Substitutions in a minibinder against a thioredoxin family protein

The target is a thioredoxin family protein from Pseudomonadota.

Target sequence: MTSNYTPDPIDRARIDGADGPLLLDFGTDWCGWCRRARRLVDEFAAAHPSLLHVRIEDGPGRRLGRRFRVKHWPTLVLLADGGELARVVRPGAAADLEPLRAGLDRARSHSDS

Starting binder sequence: QWTAEDDRLYDALDEIWAVAVASGNKDEFLAFLADAGYPGDPELDEAFLRRARRFMRAVLRRNRRRQ

Co-folded model of the target and the binder:
Amino acid sequence: MTSNYTPDPIDRARIDGADGPLLLDFGTDWCGWCRRARRLVDEFAAAHPSLLHVRIEDGPGRRLGRRFRVKHWPTLVLLADGGELARVVRPGAAADLEPLRAGLDRARSHSDS
Amino acid sequence: QWTAEDDRLYDALDEIWAVAVASGNKDEFLAFLADAGYPGDPELDEAFLRRARRFMRAVLRRNRRRQ
């Protein structure tokens, strides 16, 4: 599951009331850090098929990046049940994505209760 | 972490961006950002904003001279 960074790729109402786990991936296609992380993040998302992975274009004038206080690209924000469970900045290896995996496990445990 | 200074810095960047858009120079400003390493490490700061403002002033002067 691969995608390019796109402006406004997901409805704000869906972000606010996310039913399942949502991974917001803020960046831009011309960013070297984003390109270097692409395979790593794509592989993570493929291993978690219930996770909706959305690449969101960020930069000057982009309101979603401001809402989530993004300073660096890529910034990955894991949302579930209307809340932020984890965030990762500029992952370089699979171990750097561990906070996202742990967040997904917590969301699954809490939802099942 | 995000502070009140970050709000001010990003608001200032958005103002420069608004000028780039209104003057028809958004692509050139995006190229400036890419060349300057935005978003860099360290984060957005006053020195970066001074560079960005200087860049946009130069672009606007150049475009006026070209008629």

All structures and outcomes described here are computed predictions, and none has been measured.

The first variant makes three substitutions in the binder: D14->E, L33->V and E43->M. D14 hydrogen bonds to the backbone of target G61 and pairs with target R66, L33 rests on target P60, and E43 lies against target H72 while pairing with target K71. With these included, the binder is predicted to fall far short of the starting design. No reliable bound arrangement emerges, so the damage cannot be traced to one position. The starting design remains the current lead.

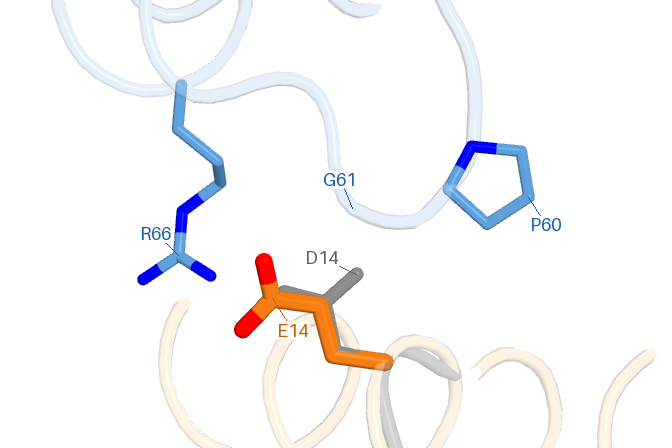
D14->E overlaid on the earlier design's pose near target P60, G61 and R66, with the old side chain gray, the new one orange and target residues blue. The close-ups each come from a single predicted structure, whose polar contacts are dashed; the text follows the consensus of the predictions, so the two can differ.

Next come D7->E in the binder's first helix and A34->R in its second. D7 only grazes target R66, and A34 sits against target W30. Judged against the current lead, the pair confers improved predicted binding. E7 forms a salt bridge with R66, plausibly because glutamate reaches one carbon further, and R34 keeps the W30 contact. Binder Y10 also picks up target K71, while binder W2 leaves R66. Both substitutions are carried forward, with their separate contributions unknown.

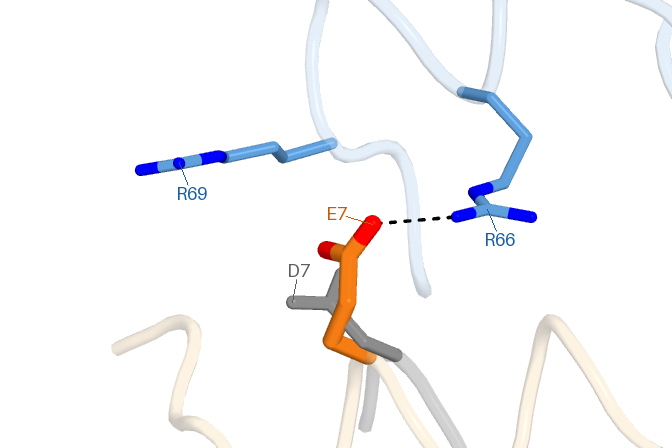
D7->E beside target R66 and R69.

L13->V and W17->Q change two first-helix residues that both lean on target P60. The predicted effect is a much looser hold on the target. Both replacements still touch P60, and Q17 hydrogen bonds to its backbone. Keeping a contact is apparently not enough, perhaps because smaller side chains bury the nonpolar proline ring less fully.

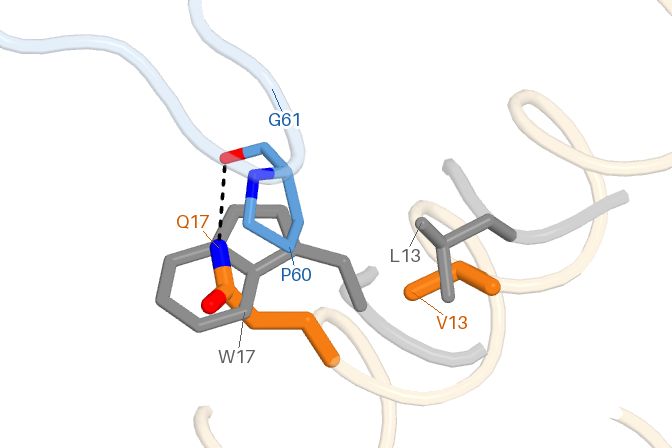
W17->Q and L13->V near target P60 and G61.

K26->A alters a second-helix residue with no lasting target contact, and P39->A alters a binder loop residue that touches target H72 and W73 and hydrogen bonds through its backbone to target R90. This variant is expected to be better able to bind the target. A39 keeps the W73 and R90 contacts and adds a backbone-to-backbone hydrogen bond with W73, while the backbone of binder G40 reaches R90. Alanine has the amide hydrogen that proline lacks and may let the loop settle more easily, although A26 could contribute from outside the interface. Both enter the current lead.

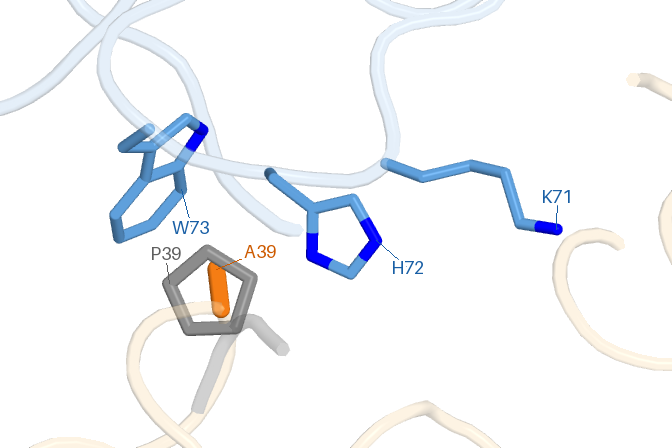
P39->A beside target K71, H72 and W73.

L13->N and R34->Q replace the binder residues lying on target P60 and W30, respectively. Together they seem to diminish predicted affinity sharply, leaving no credible complex. A polar amide is probably a poor cover for proline, but the change at 34 may share the blame.

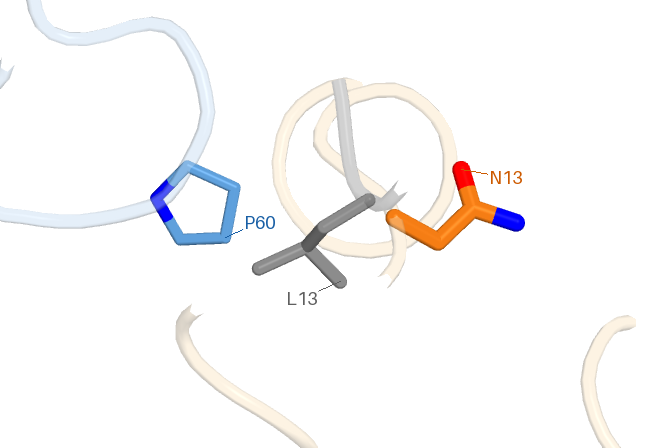
L13->N near target P60.

G40->E adds a side chain to the binder loop where glycine offers only its backbone hydrogen bond to target R90. The modeled complex suggests that this tightens binding relative to the current lead. E40 keeps that bond, forms a salt bridge with target R36, and hydrogen bonds with target G32 and W33. Neighboring A39 gives up its backbone bond to target W73 but gains target W30 and C31, and binder E43 loses a hydrogen bond to target H72. G32 and W33 begin a helix, where exposed backbone amides typically welcome a carboxylate, and the nearby arginine likely adds to the attraction. E40 is kept.

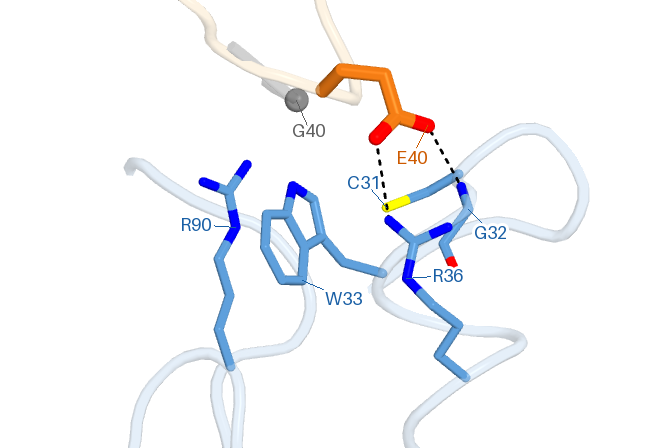
G40->E among target C31, G32, W33, R36 and R90.

The following variant combines D6->R with E40->Y. Binder D6 lies along target K71 and forms a salt bridge with it, while E40 holds the contacts just described. As long as both substitutions are present, the binder is expected to underperform the current lead badly. The model finds no convincing way to dock it. Each change removes an acid from a basic partner, and R6 may also repel K71.

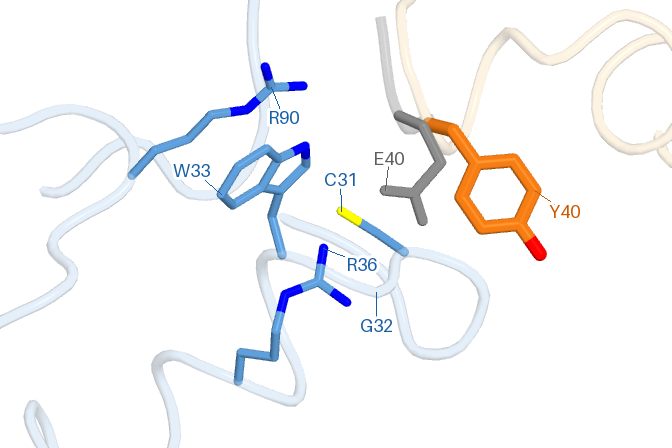
E40->Y overlaid on the earlier design's pose near target C31, G32, W33, R36 and R90.

Y38->W, A39->P and D41->E all fall in the binder loop. Y38 rests on target W73, A39 touches target W30, C31 and W73 and bonds to target R90, and D41 just brushes R90. Compared with the current lead, the trio confers greatly diminished predicted binding. W38 extends to target P60, but P39 retains only W73, E41 makes no stable contact, and binder E40 loses its bond to target W33. Proline or the larger ring may be pulling the loop out of position.

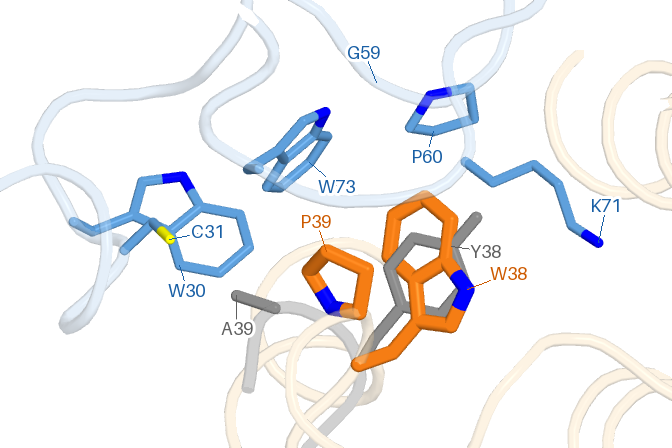
A39->P and Y38->W near target W30, C31, G59, P60, K71 and W73.

L60->I changes a residue in the binder's third helix that has no regular contact with the target. The predicted hold is neither appreciably tighter nor looser. I60 also stays clear of the target, as might be expected for a conservative swap away from the interface. The current lead keeps leucine.

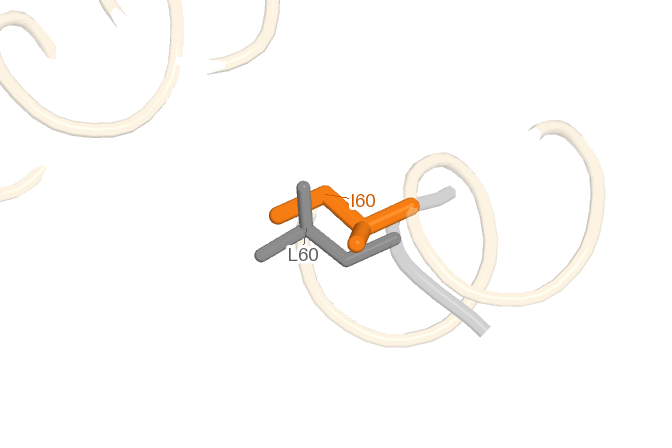
L60->I, with no target residue close enough to be drawn.

E40->I, made alone, replaces the binder glutamate that engages target G32, W33, R36 and R90. The model leaves this variant far less able to bind. Of those contacts, only the backbone bond to W33 survives, and binder A39 loses target C31. Isoleucine can neither accept side-chain hydrogen bonds nor pair with arginine, which supports the view that the carboxylate is what this site rewards.

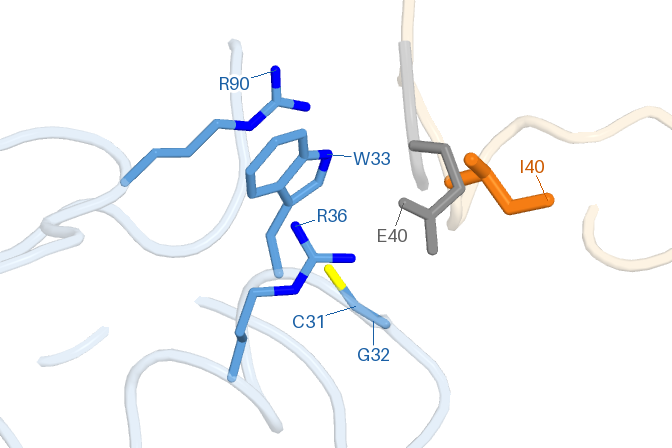
E40->I among target C31, G32, W33, R36 and R90.

Another variant carries E28->A, D41->S and P42->V. Binder E28, in the second helix, has no persistent target contact, while in the loop D41 skims target R90 and P42 lies on target H72. The combination seems to enhance predicted affinity. A28 and S41 make no steady contacts, V42 hardly reaches H72, and binder E43 regains its hydrogen bond to H72. A more adaptable loop is one possibility, but the contacts do not really explain the gain. All three are carried forward.

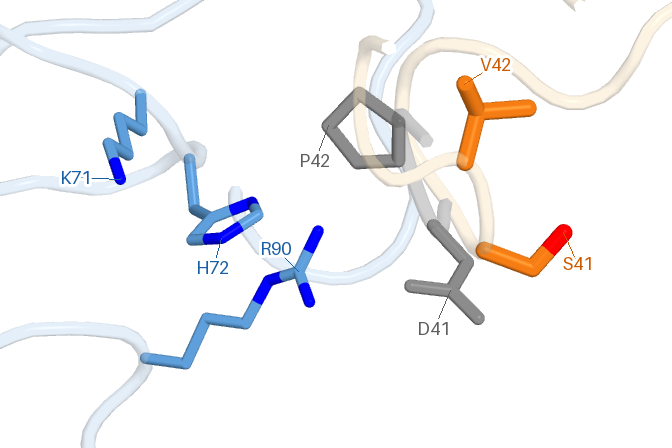
P42->V and D41->S near target K71, H72 and R90.

A39->G removes the binder methyl group that sits among target W30, C31 and W73, and V42->D replaces a marginal contact with target H72. The modeled complex suggests looser binding than the current lead achieves. G39 makes backbone bonds to target W73 and R90 but loses the nonpolar packing, D42 has no lasting partner, and binder E40 loses its salt bridge to target R36. The missing methyl is a plausible cause, though it is not tested alone.

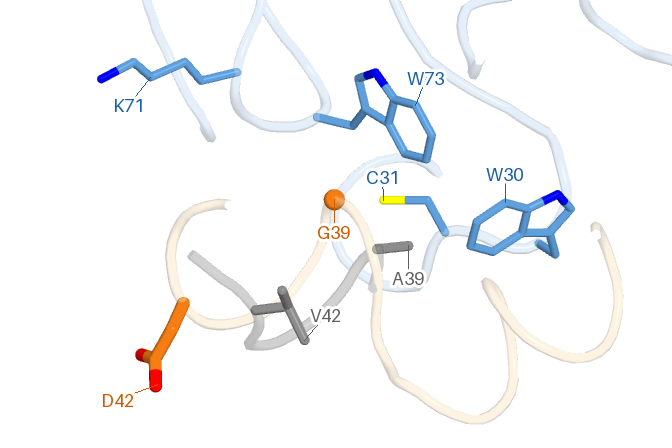
A39->G and V42->D near target W30, C31, K71 and W73.

D11->A, F29->W and E40->K come as a set. Binder D11 pairs with target R66, F29 is at the edge of contact with target P60, and E40 binds target G32, W33 and R36. With all three included, the binder is predicted to trail the current lead by a wide margin. No dependable complex is obtained. Losing two salt bridges and placing lysine near R36 could account for this, and the part played by W29 is unknown.

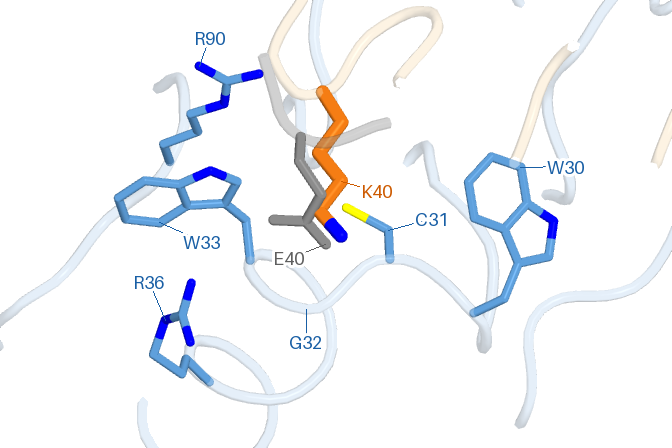
E40->K near target W30, C31, G32, W33, R36 and R90.

L13->A shortens a binder side chain covering target P60, and E43->K reverses the charge of the one that hydrogen bonds to target H72. Against the current lead, these confer much weaker predicted binding. The binder has no well-defined placement. Alanine probably leaves a gap over P60, and lysine may be unwelcome near target K71.

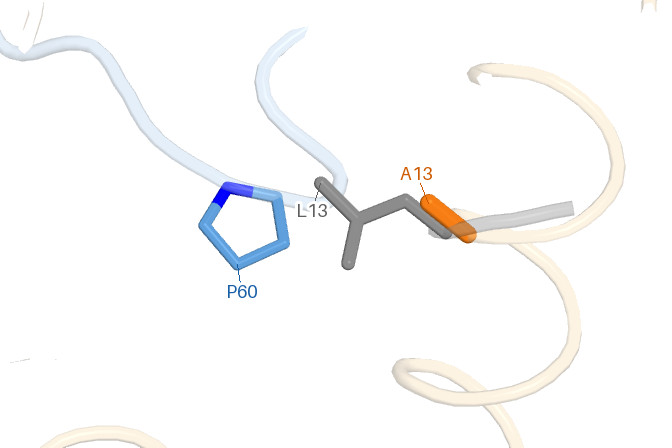
L13->A overlaid on the earlier design's pose near target P60.

Y10->L and R34->W alter the binder residue spanning target R66 and K71 and the one against target W30. The computed grip on the target becomes far looser. L10 touches only R66, and although W34 still meets W30, binder A39 loses both W30 and target C31. Binder W17 also loses a hydrogen bond to the backbone of target P60. Leucine may be too short to bridge the two basic side chains, or tryptophan may crowd the loop.

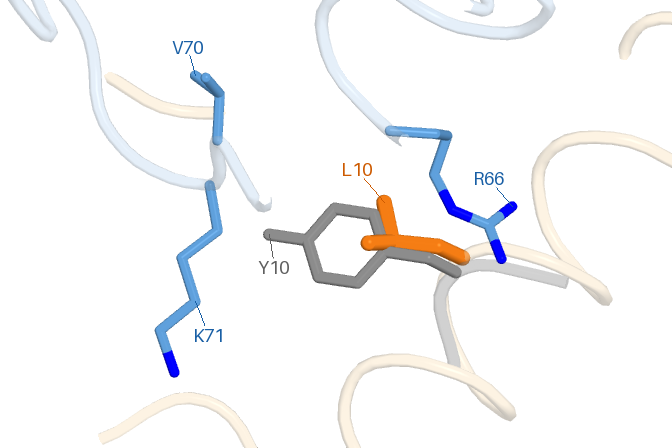
Y10->L near target R66, V70 and K71.

L13->S changes only the binder leucine that rests on target P60. This variant is predicted to be much less able to bind, and the model cannot place it with confidence. Here the loss belongs to position 13 alone. Together with the valine, asparagine and alanine variants, it suggests that P60 needs a nonpolar partner with leucine's reach.

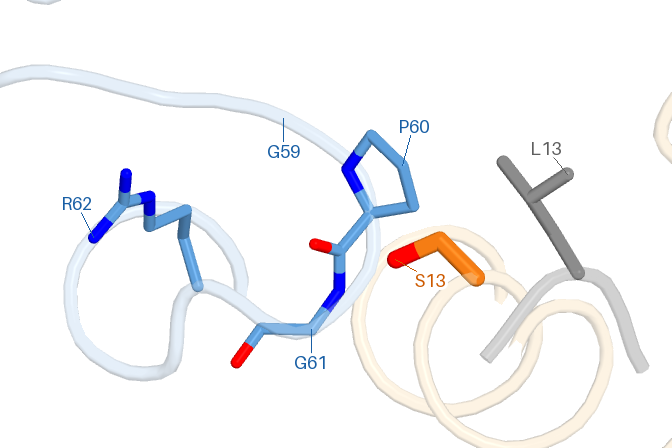
L13->S overlaid on the earlier design's pose near target G59, P60, G61 and R62.

A39->E puts an acid at the binder position that nestles against target W30, C31 and W73 and bonds to target R90. It appears to diminish predicted affinity. E39 gains a salt bridge with R90 and a backbone bond to target W33, but no longer touches W30 or C31, and binder E43 loses its bond to target H72. The new charge pair apparently does not repay the lost close fit.

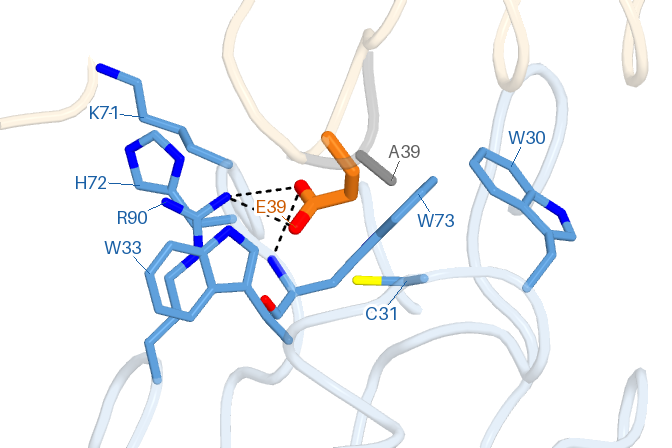
A39->E among target W30, C31, W33, K71, H72, W73 and R90.

E7->K reverses a binder charge paired with target R66, while Y38->W enlarges the ring lying on target W73. The modeled complex points to a large loosening of binding. K7 finds no stable partner, and binder D11 loses its own salt bridge to R66. W38 keeps W73 and adds target G59, but binder W17 and E43 lose their hydrogen bonds. Disruption around R66 is a likely cause, although W38, which appears only alongside other substitutions, may contribute.

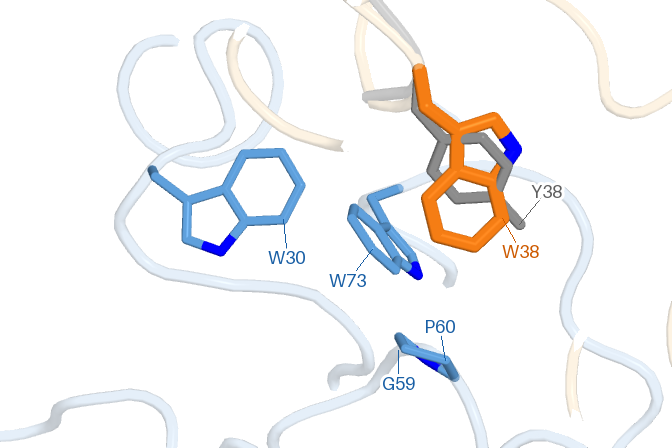
Y38->W near target W30, G59, P60 and W73.

A39->R places a long basic side chain where the binder's alanine touches target W30, C31 and W73. With it included, the binder is expected to underperform the current lead. R39 forms a salt bridge with target D58, hydrogen bonds to the backbone of target V70 and lies along target K71 and W73. However, it leaves W30 and C31, and binder E40 loses its salt bridge to target R36. As with glutamate, the longer side chain seems to gain contacts at the expense of the loop's fit.

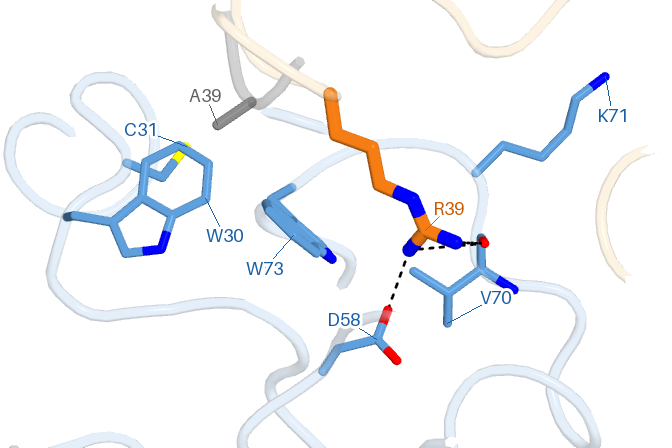
A39->R among target W30, C31, D58, V70, K71 and W73.

The best design overall is the lead formed when E28->A, D41->S and P42->V join D7->E, A34->R, K26->A, P39->A and G40->E. It is predicted to bind far better than the starting design, with a confidently modeled interface.

Final binder sequence: QWTAEDERLYDALDEIWAVAVASGNADAFLAFLRDAGYAESVELDEAFLRRARRFMRAVLRRNRRRQ

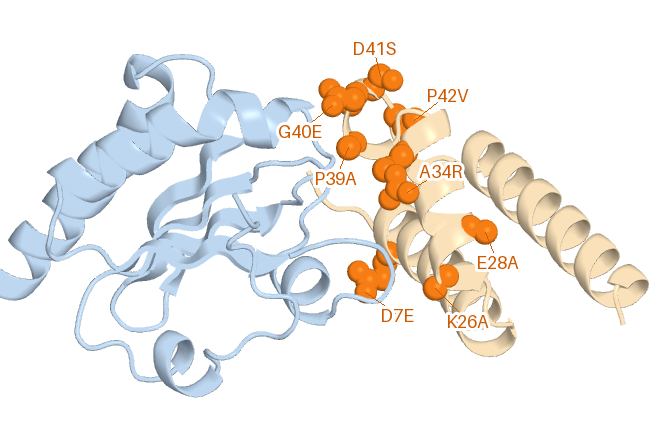
The whole final complex, with the target pale blue, the binder pale orange and side chains that differ from the start shown as orange spheres.

The predictions favor a binder that meets this target's basic residues with acids and covers its exposed rings with nonpolar groups. Along the first helix, binder E7, D11 and D14 surround target R66, D6 pairs with target K71, and Y10 spans both, with Q1 and W2 adding contacts at K71. Target P60 is covered by binder L13, W17 and L33, and the evidence for keeping a full-sized hydrophobic side chain is clearest at 13.

In the binder loop, the predictions favor alanine at 39, small enough to fit against target W30, C31 and W73, and glutamate at 40 to engage target G32, W33 and R36. These two preferences rest on single substitutions. Support for binder R34 on target W30, Y38 on W73 and E43 on H72 comes only from combined changes and is less certain. The models argue against small or polar residues at 13, long charged ones at 39, losing the acid at 40, and probably positive charges facing target R36, R66 or K71. An added salt bridge is not expected to help if it unseats the loop.